Engineer: A tyrosine on a helix of bacterial acylphosphatase lies at the centre of the site this nanobody is modelled against.

The target sequence is: MVKKRMKIRIYGRVQGVSYRFEARTMARYLGVKGLVKNMADGSVYAEAEAGEKALGGFVSWCRKGPDFARVERVETEEMPVQGDDVFDIKL

The starting nanobody is: QLQLVESGGGLVQAGGSLRLSCTASGSVYMMGWFRQGPGKEREFVAVIFTRRGRTYYVDSVKGRFTISRDNAKNTLYLQMNSLKSEDTAVYYCAAYDPDLISNNYWGKGTRVTVSS

The two are predicted to dock like this:
Amino acid sequence: MVKKRMKIRIYGRVQGVSYRFEARTMARYLGVKGLVKNMADGSVYAEAEAGEKALGGFVSWCRKGPDFARVERVETEEMPVQGDDVFDIKL
Amino acid sequence: QLQLVESGGGLVQAGGSLRLSCTASGSVYMMGWFRQGPGKEREFVAVIFTRRGRTYYVDSVKGRFTISRDNAKNTLYLQMNSLKSEDTAVYYCAAYDPDLISNNYWGKGTRVTVSS
Repeated sequence: MVKKRMKIRIYGRVQGVSYRFEARTMARYLGVKGLVKNMADGSVYAEAEAGEKALGGFVSWCRKGPDFARVERVETEEMPVQGDDVFDIKL
Repeated sequence: QLQLVESGGGLVQAGGSLRLSCTASGSVYMMGWFRQGPGKEREFVAVIFTRRGRTYYVDSVKGRFTISRDNAKNTLYLQMNSLKSEDTAVYYCAAYDPDLISNNYWGKGTRVTVSS
């Protein structure tokens, strides 16, 4: 399987709205590996590693987020594959 | 163990419509559809979060497919309109619950063939 890895930065009202929990849930459903965490500037940061189609699904979810989130901007950038086995929330 | 039973697949001409159903044997956090075309990897199609009904779709089906759920019947639907030959696949119902260890539950699949 050809894997890609993406850095994803999500701006808006995205902390304190269960964004990271729902991101992990969606990632695990899609078979996406990586991480998600809150950043000091109020944004959410994620890394997602999977095949192209699973990544597309995950990024599409990131643009919407959970019900109480208000996503204003999503930035993505490809990065080297790292071979993660899981998707987890990091501190 | 959660069981998922799909139905509604069949042969349809391009431009036509089909409605797939999936009945779950119990409550789940989220349900959706994946598909696997001939010689291809299984791919995500659509998902619904069952409590609030939020939905997400792969880009190639947006505007043509609609996922929905009848909560009283624990039944998931996929309405497929404007079908194209590239939609030919086995469609799998999949469910996930975050209280379980990491794996989706899978149905056995229902075949959709779109002919020109």

How does the binder meet that tyrosine?

Analyst: Every structure and binding effect here is computed, not measured in a laboratory. Numbering runs sequentially along each chain, without an antibody scheme. The tyrosine is target Y29. Binder M30, F34, F44, V47, A94, Y96 and N104 surround it, the backbone of binder G32 hydrogen-bonds to it, and N104 hydrogen-bonds to its backbone.

Nearby, binder F49 rests on target E22 and M26, binder Y56 meets target W61 and K64, and binder R54 forms salt bridges with target E22 and D67. The binder also has its own Y29, which lies against target T25.

Engineer: Call the best design so far the template, and compare each variant with it. What does S102R do in the binder's CDR3 loop?

Analyst: It is predicted to boost binding, and it enters the template. Neither serine nor arginine holds a steady contact with the target at this stage, so the contacts don't explain the gain.

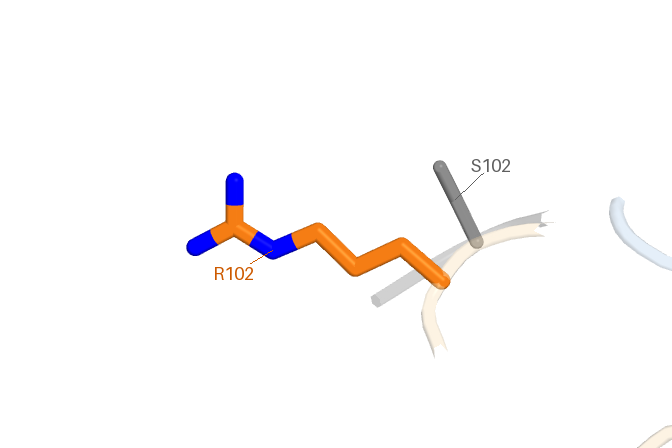
The S102R site, with the old side chain gray and the new one orange; target residues, blue in close-ups, are too distant to appear. Here and below, any dashes link polar atoms that lie close in one sampled model; the text follows the consensus of the predictions, so the two can differ.

Engineer: And A95Y, at the base of CDR3?

Analyst: That is predicted to diminish binding sharply. Binder A95 has no lasting target contact, yet the variant cannot be placed reliably on the target. A large ring may not fit within the nanobody there.

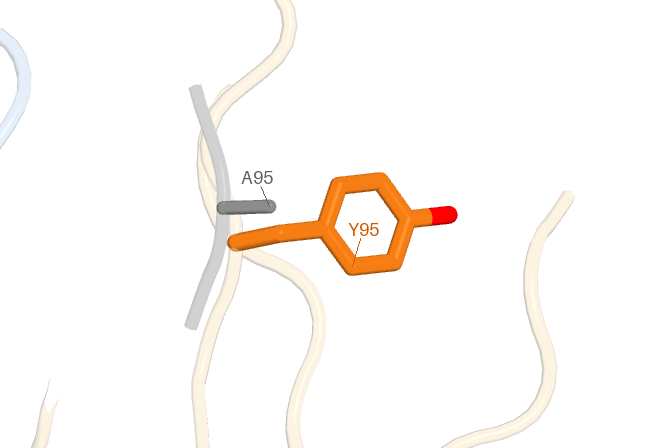
The A95Y site, with no target residue near enough to draw.

Engineer: What about M30V, in CDR1?

Analyst: Predicted binding is about the same, so the template keeps methionine. The shorter valine still touches target Y29. The backbones of binder W33 and A46 gain hydrogen bonds to that tyrosine, while binder A94 loses touch with it and binder R52 loses its salt bridge to target D67. Such shifts may offset each other.

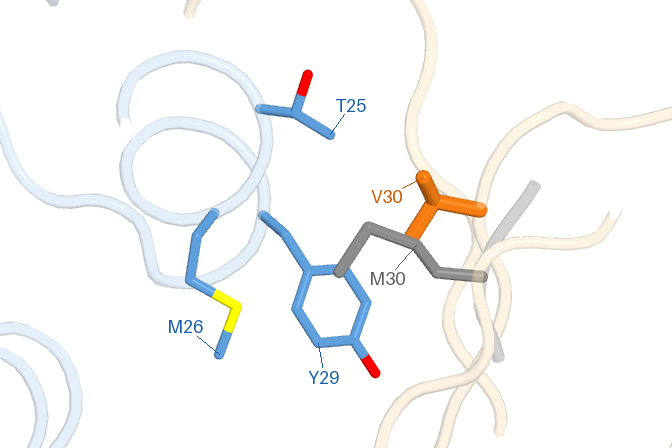
M30V beside target T25, M26 and Y29.

Engineer: How does Y96V fare in CDR3?

Analyst: It is predicted to diminish binding. Binder Y96 lies across target T25, R28 and Y29, spanning a turn of helix. With valine, no dependable binding arrangement emerges, perhaps because it is too short to cover that surface.

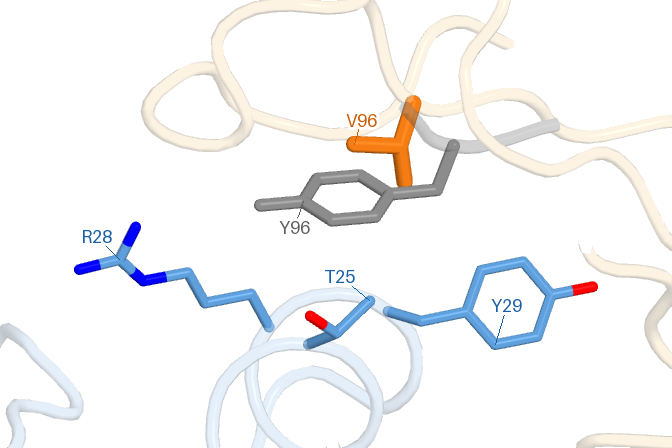
Y96V with target T25, R28 and Y29.

Engineer: Suppose all three CDRs change, with Y29V+R52T+Y96I.

Analyst: Together they are predicted to diminish binding. The edits remove the binder Y29 ring from target T25, the binder R52 charge that pairs with target D67, and the Y96 ring from the helix. The variant's placement is uncertain, and the cost can't be assigned to one edit.

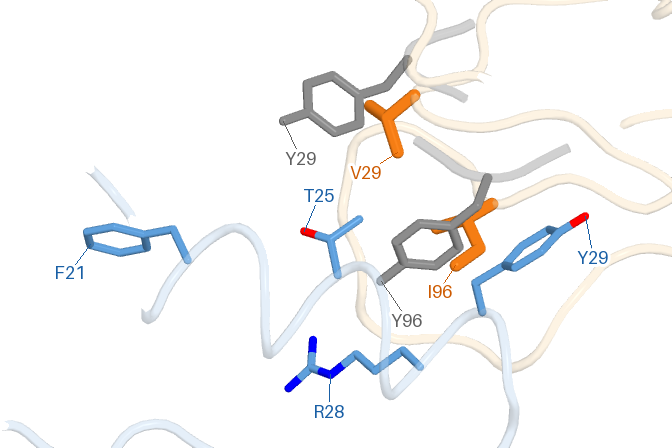
Binder edits Y96I and Y29V with target F21, T25, R28 and Y29.

Engineer: What happens with N104F, near the end of CDR3?

Analyst: This edit is predicted to diminish binding greatly, and it leaves no clear docking position. The amide of binder N104 hydrogen-bonds to the backbone of target Y29. Phenylalanine's side chain cannot do that and needs more room, either of which could account for the loss.

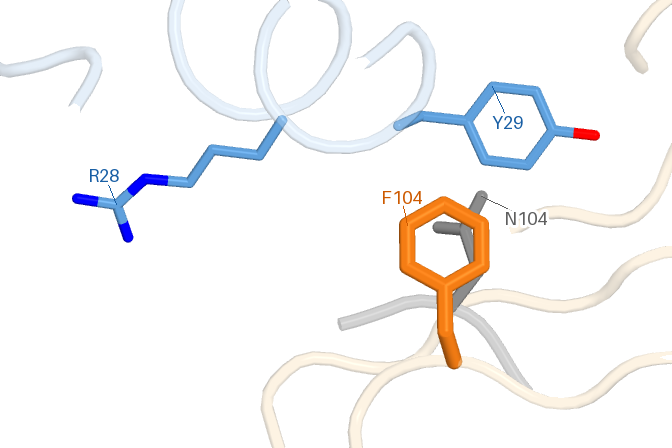
N104F next to target R28 and Y29.

Engineer: And Y56A+A95W+Y96V?

Analyst: The combination is predicted to diminish binding severely. Binder Y56, just past CDR2, touches target W61 and K64 and hydrogen-bonds to W61 and the backbone of target G65. Alanine has neither ring nor hydroxyl for that. The variant, which has no trustworthy fit, also carries the unfavorable Y96V and another bulky residue at binder position 95, so the causes are mixed.

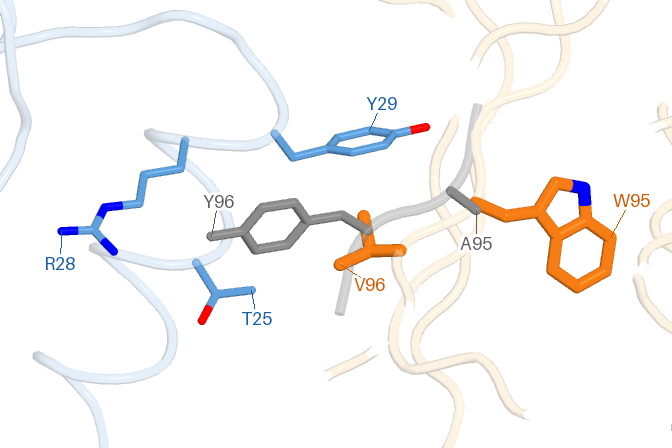
Y96V and A95W laid onto the template's pose, with target T25, R28 and Y29.

Engineer: What does M30L do?

Analyst: It leaves predicted binding essentially unchanged and isn't kept. Leucine retains the contact with target Y29 and adds one with target T25. As valine also suggests, this position seems to accept different aliphatic shapes, and an extra contact need not bring a gain.

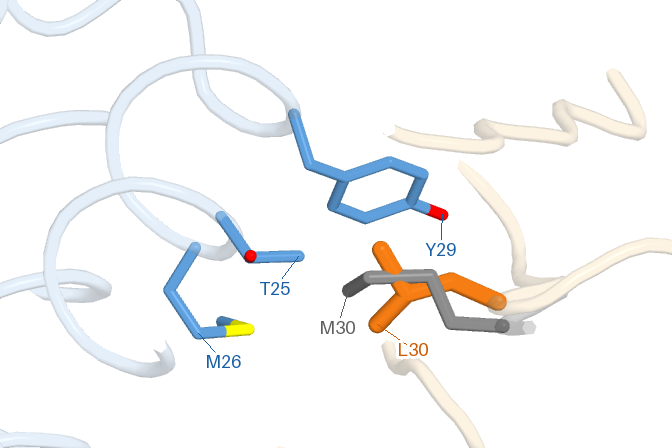
M30L alongside target T25, M26 and Y29.

Engineer: How about I101Q, in CDR3?

Analyst: I101Q is predicted to boost binding, so the template now carries I101Q+S102R. Neither isoleucine nor glutamine touches the target consistently. A polar side chain may suit an exposed loop better than a greasy one, but the contacts offer no explanation.

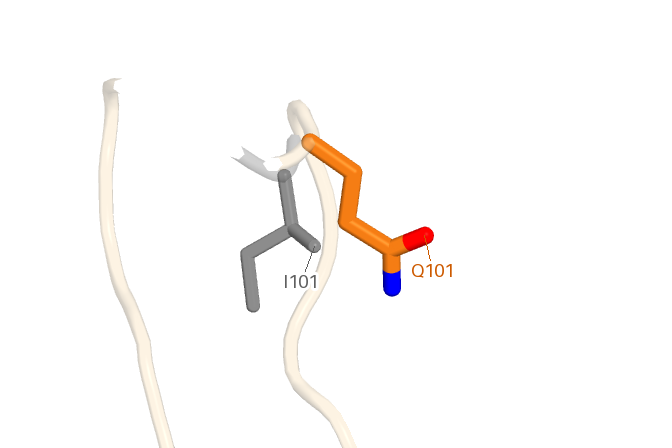
The I101Q site, with no target residue within drawing range.

Engineer: What comes of Y29N+G32P+P98F?

Analyst: These edits are predicted to diminish binding steeply, with no convincing complex. In the template, binder Y29 rests on target F21 and T25, which binder P98 only grazes, and the binder G32 backbone hydrogen-bonds to target Y29. Proline lacks a backbone NH and could distort that strand, though its effect isn't isolated.

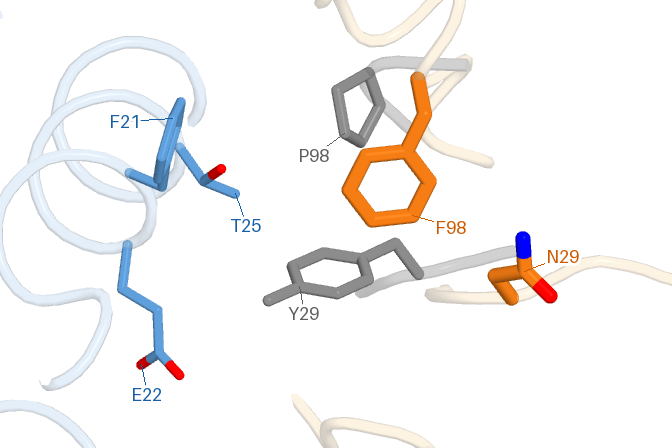
Binder edits Y29N and P98F near target F21, E22 and T25.

Engineer: What about Y96I by itself?

Analyst: Alone, it is predicted to diminish binding. Isoleucine still reaches target T25 and Y29 but loses target R28. Binder L100 picks up contacts with target F21 and R28, without making up the difference. Taken with Y96V, this suggests that a branched hydrophobic side chain can't replace tyrosine's long, flat surface.

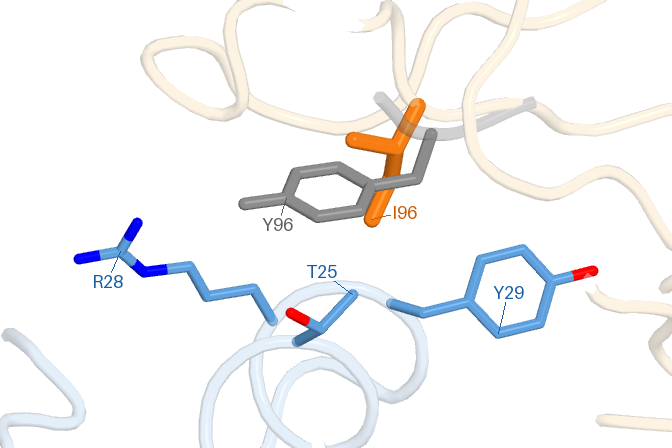
Y96I against target T25, R28 and Y29.

Engineer: And Y29N+Y56D+Y96F?

Analyst: That set is predicted to diminish binding heavily, and its position on the target is unresolved. Binder Y29 gives up the ring that meets target F21 and T25, binder Y56 becomes a short acid where it met target W61 and K64, and binder Y96 loses its hydroxyl. Whether phenylalanine alone would serve at 96 stays open.

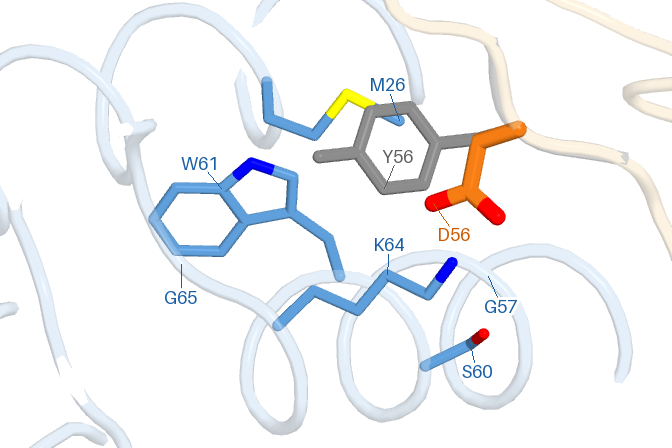
Y56D laid onto the template's pose, with target M26, G57, S60, W61, K64 and G65.

Engineer: What does M30A+D97S+L100N do across CDR1 and CDR3?

Analyst: It is predicted to boost binding greatly, and all three edits join the template. Binder M30 touches target T25, M26 and Y29 in the outgoing template, whereas alanine touches only Y29. Binder positions 97 and 100 have no steady target contact before or after.

Their neighbours shift, however. Binder Q101 now leans on target R28, binder R102 gains a backbone hydrogen bond with target K33, and binder F49 reaches target T25. Meanwhile binder Y29 eases off T25, binder G32 loses its bond to target Y29, and binder E43 leaves target K53. The edits may let CDR3 settle differently, but none can be credited alone.

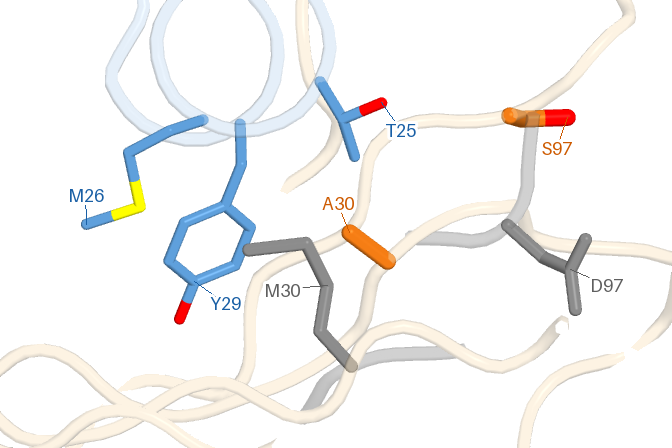
M30A and D97S with target T25, M26 and Y29.

Engineer: How does Y56R fare on that template?

Analyst: It is predicted to diminish binding drastically. Here binder Y56 sits against target W61 and hydrogen-bonds to target E22. Arginine could in principle pair with that acid, yet the variant finds no reliable placement. The site probably prefers a rigid aromatic ring with a polar tip.

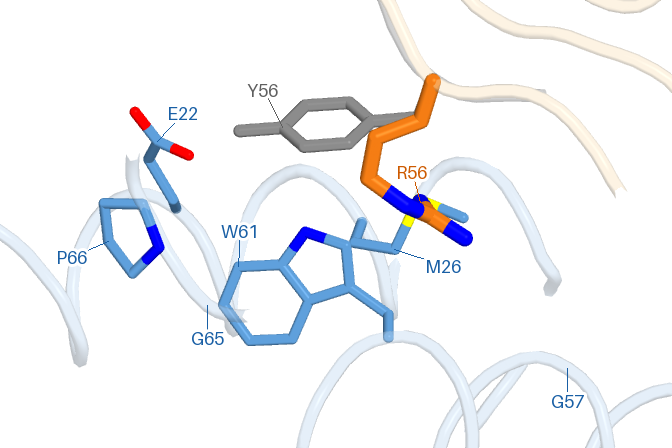
Y56R laid onto the template's pose, with target E22, M26, G57, W61, G65 and P66.

Engineer: And T50V+D99A+N104L?

Analyst: This trio is predicted to diminish binding by a wide margin. Binder positions 50 and 99 make no steady target contact in either form. Leucine at 104 touches target Y29 but gives up asparagine's hydrogen bond to its backbone. Among other shifts, binder G32 regains its bond to that tyrosine and binder Y56 loses its bond to target E22. The result fits N104F in suggesting that the amide matters, though the other edits may contribute.

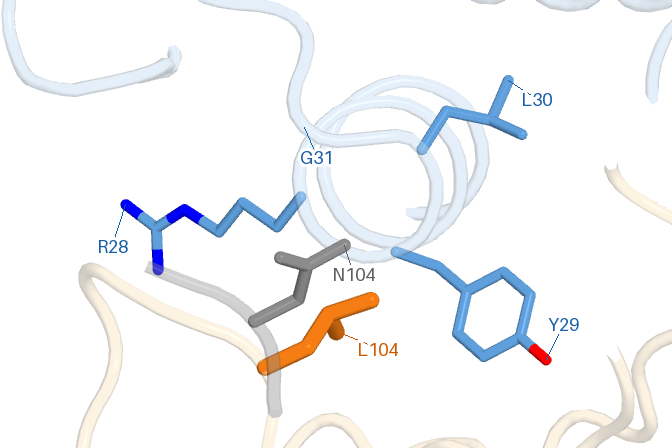
N104L beside target R28, Y29, L30 and G31.

Engineer: What about M31T+R102D+N104L?

Analyst: It too is predicted to diminish binding sharply, with no settled arrangement. Binder M31 only brushes target Y29, but binder R102 by now forms a salt bridge with target D85 and touches target V86, besides its bond to target K33. Aspartate would put a negative charge near D85, so repulsion is plausible. The N104 amide is also gone, and the effects can't be separated.

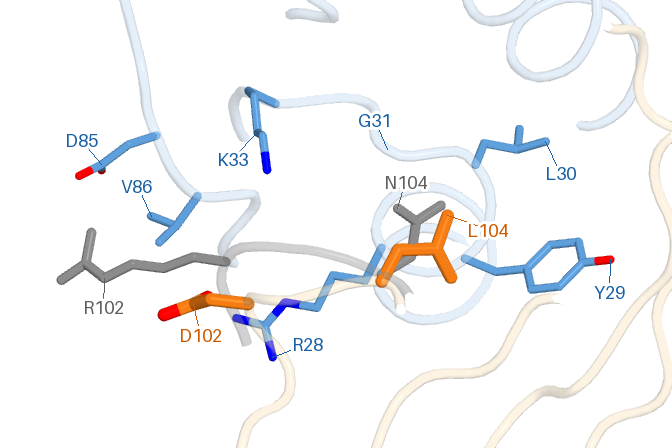
R102D and N104L laid onto the template's pose, with target R28, Y29, L30, G31, K33, D85 and V86.

Engineer: What is the effect of Q101T?

Analyst: Predicted binding holds about level, and the template keeps glutamine. Both side chains rest against target R28, so that contact apparently doesn't need glutamine's length.

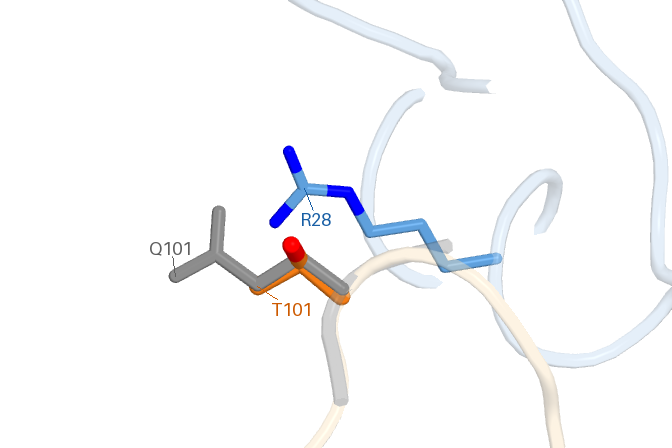
Q101T next to target R28.

Engineer: How about F49S+Y96D+Q101W?

Analyst: Those edits are predicted to diminish binding severely, leaving the complex ill defined. Binder F49, in CDR2, covers target E22, T25 and M26, while binder Y96 covers target T25, R28 and Y29 and hydrogen-bonds to R28. Small polar replacements probably leave that helix face bare, and tryptophan at binder position 101 may crowd R28. Their separate shares are unknown.

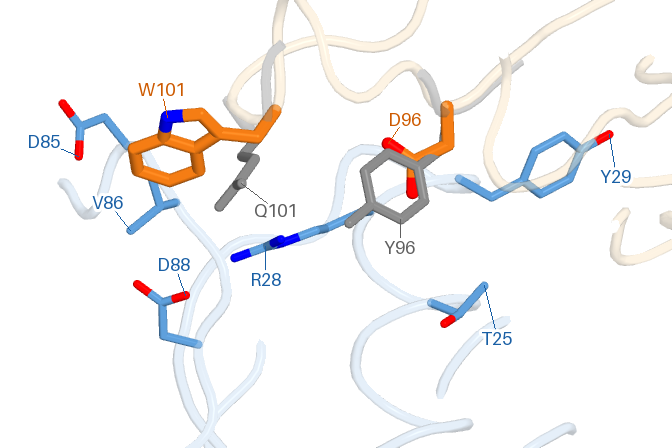
Y96D and Q101W laid onto the template's pose, with target T25, R28, Y29, D85, V86 and D88.

Engineer: And Y29R+F49Y+A94S?

Analyst: The variant is predicted to diminish binding greatly. Binder Y29 only skims target T25, but its replacement brings a positive charge close to target R24. Binder Y49 keeps phenylalanine's contacts and adds hydrogen bonds to the backbones of target E22 and M26. Binder S94 still touches target Y29, although binder A30 no longer does. Repulsion or the cost of burying new hydroxyls may outweigh the added bonds, with no edit singled out.

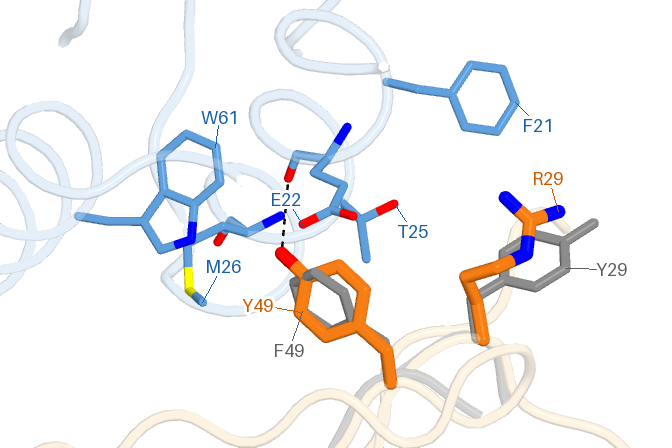
Binder edits F49Y and Y29R with target F21, E22, T25, M26 and W61.

Engineer: Which design comes out best overall?

Analyst: The template carrying M30A+D97S+L100N+I101Q+S102R, which is predicted to bind far better than the start and has a confidently modelled interface.

Its sequence is: QLQLVESGGGLVQAGGSLRLSCTASGSVYAMGWFRQGPGKEREFVAVIFTRRGRTYYVDSVKGRFTISRDNAKNTLYLQMNSLKSEDTAVYYCAAYSPDNQRNNYWGKGTRVTVSS

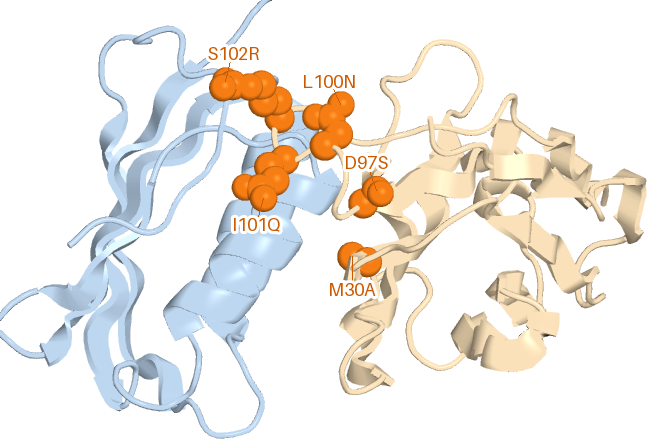
The final complex, with the target pale blue, the binder pale orange and side chains that differ from the start as orange spheres.

Engineer: So what does this target want from a binder?

Analyst: The predictions favor enclosing target Y29 with aromatic and small hydrophobic side chains, here binder A30, F34, F44, V47, A94 and Y96, with hydrogen bonds from the W33 and A46 backbones. Single edits give the clearest support for tyrosine at binder 96 across the helix, tyrosine at 56 against target W61, and asparagine at 104 for the backbone of target Y29. Binder F49 covers more of the helix, though it is never edited alone.

Around that core, the favored design pairs binder R54 with target E22 and D67, and binder R102 with target D85. Binder position 101 does well with glutamine or threonine, and position 30 tolerates several nonpolar side chains.

The predictions argue against bulk at binder 95, losing the rings at 56 or 96, and hydrophobic replacements at 104. With less certainty, since these edits come only in combinations, they also disfavor proline at binder 32, an acid at 102 and arginine at 29.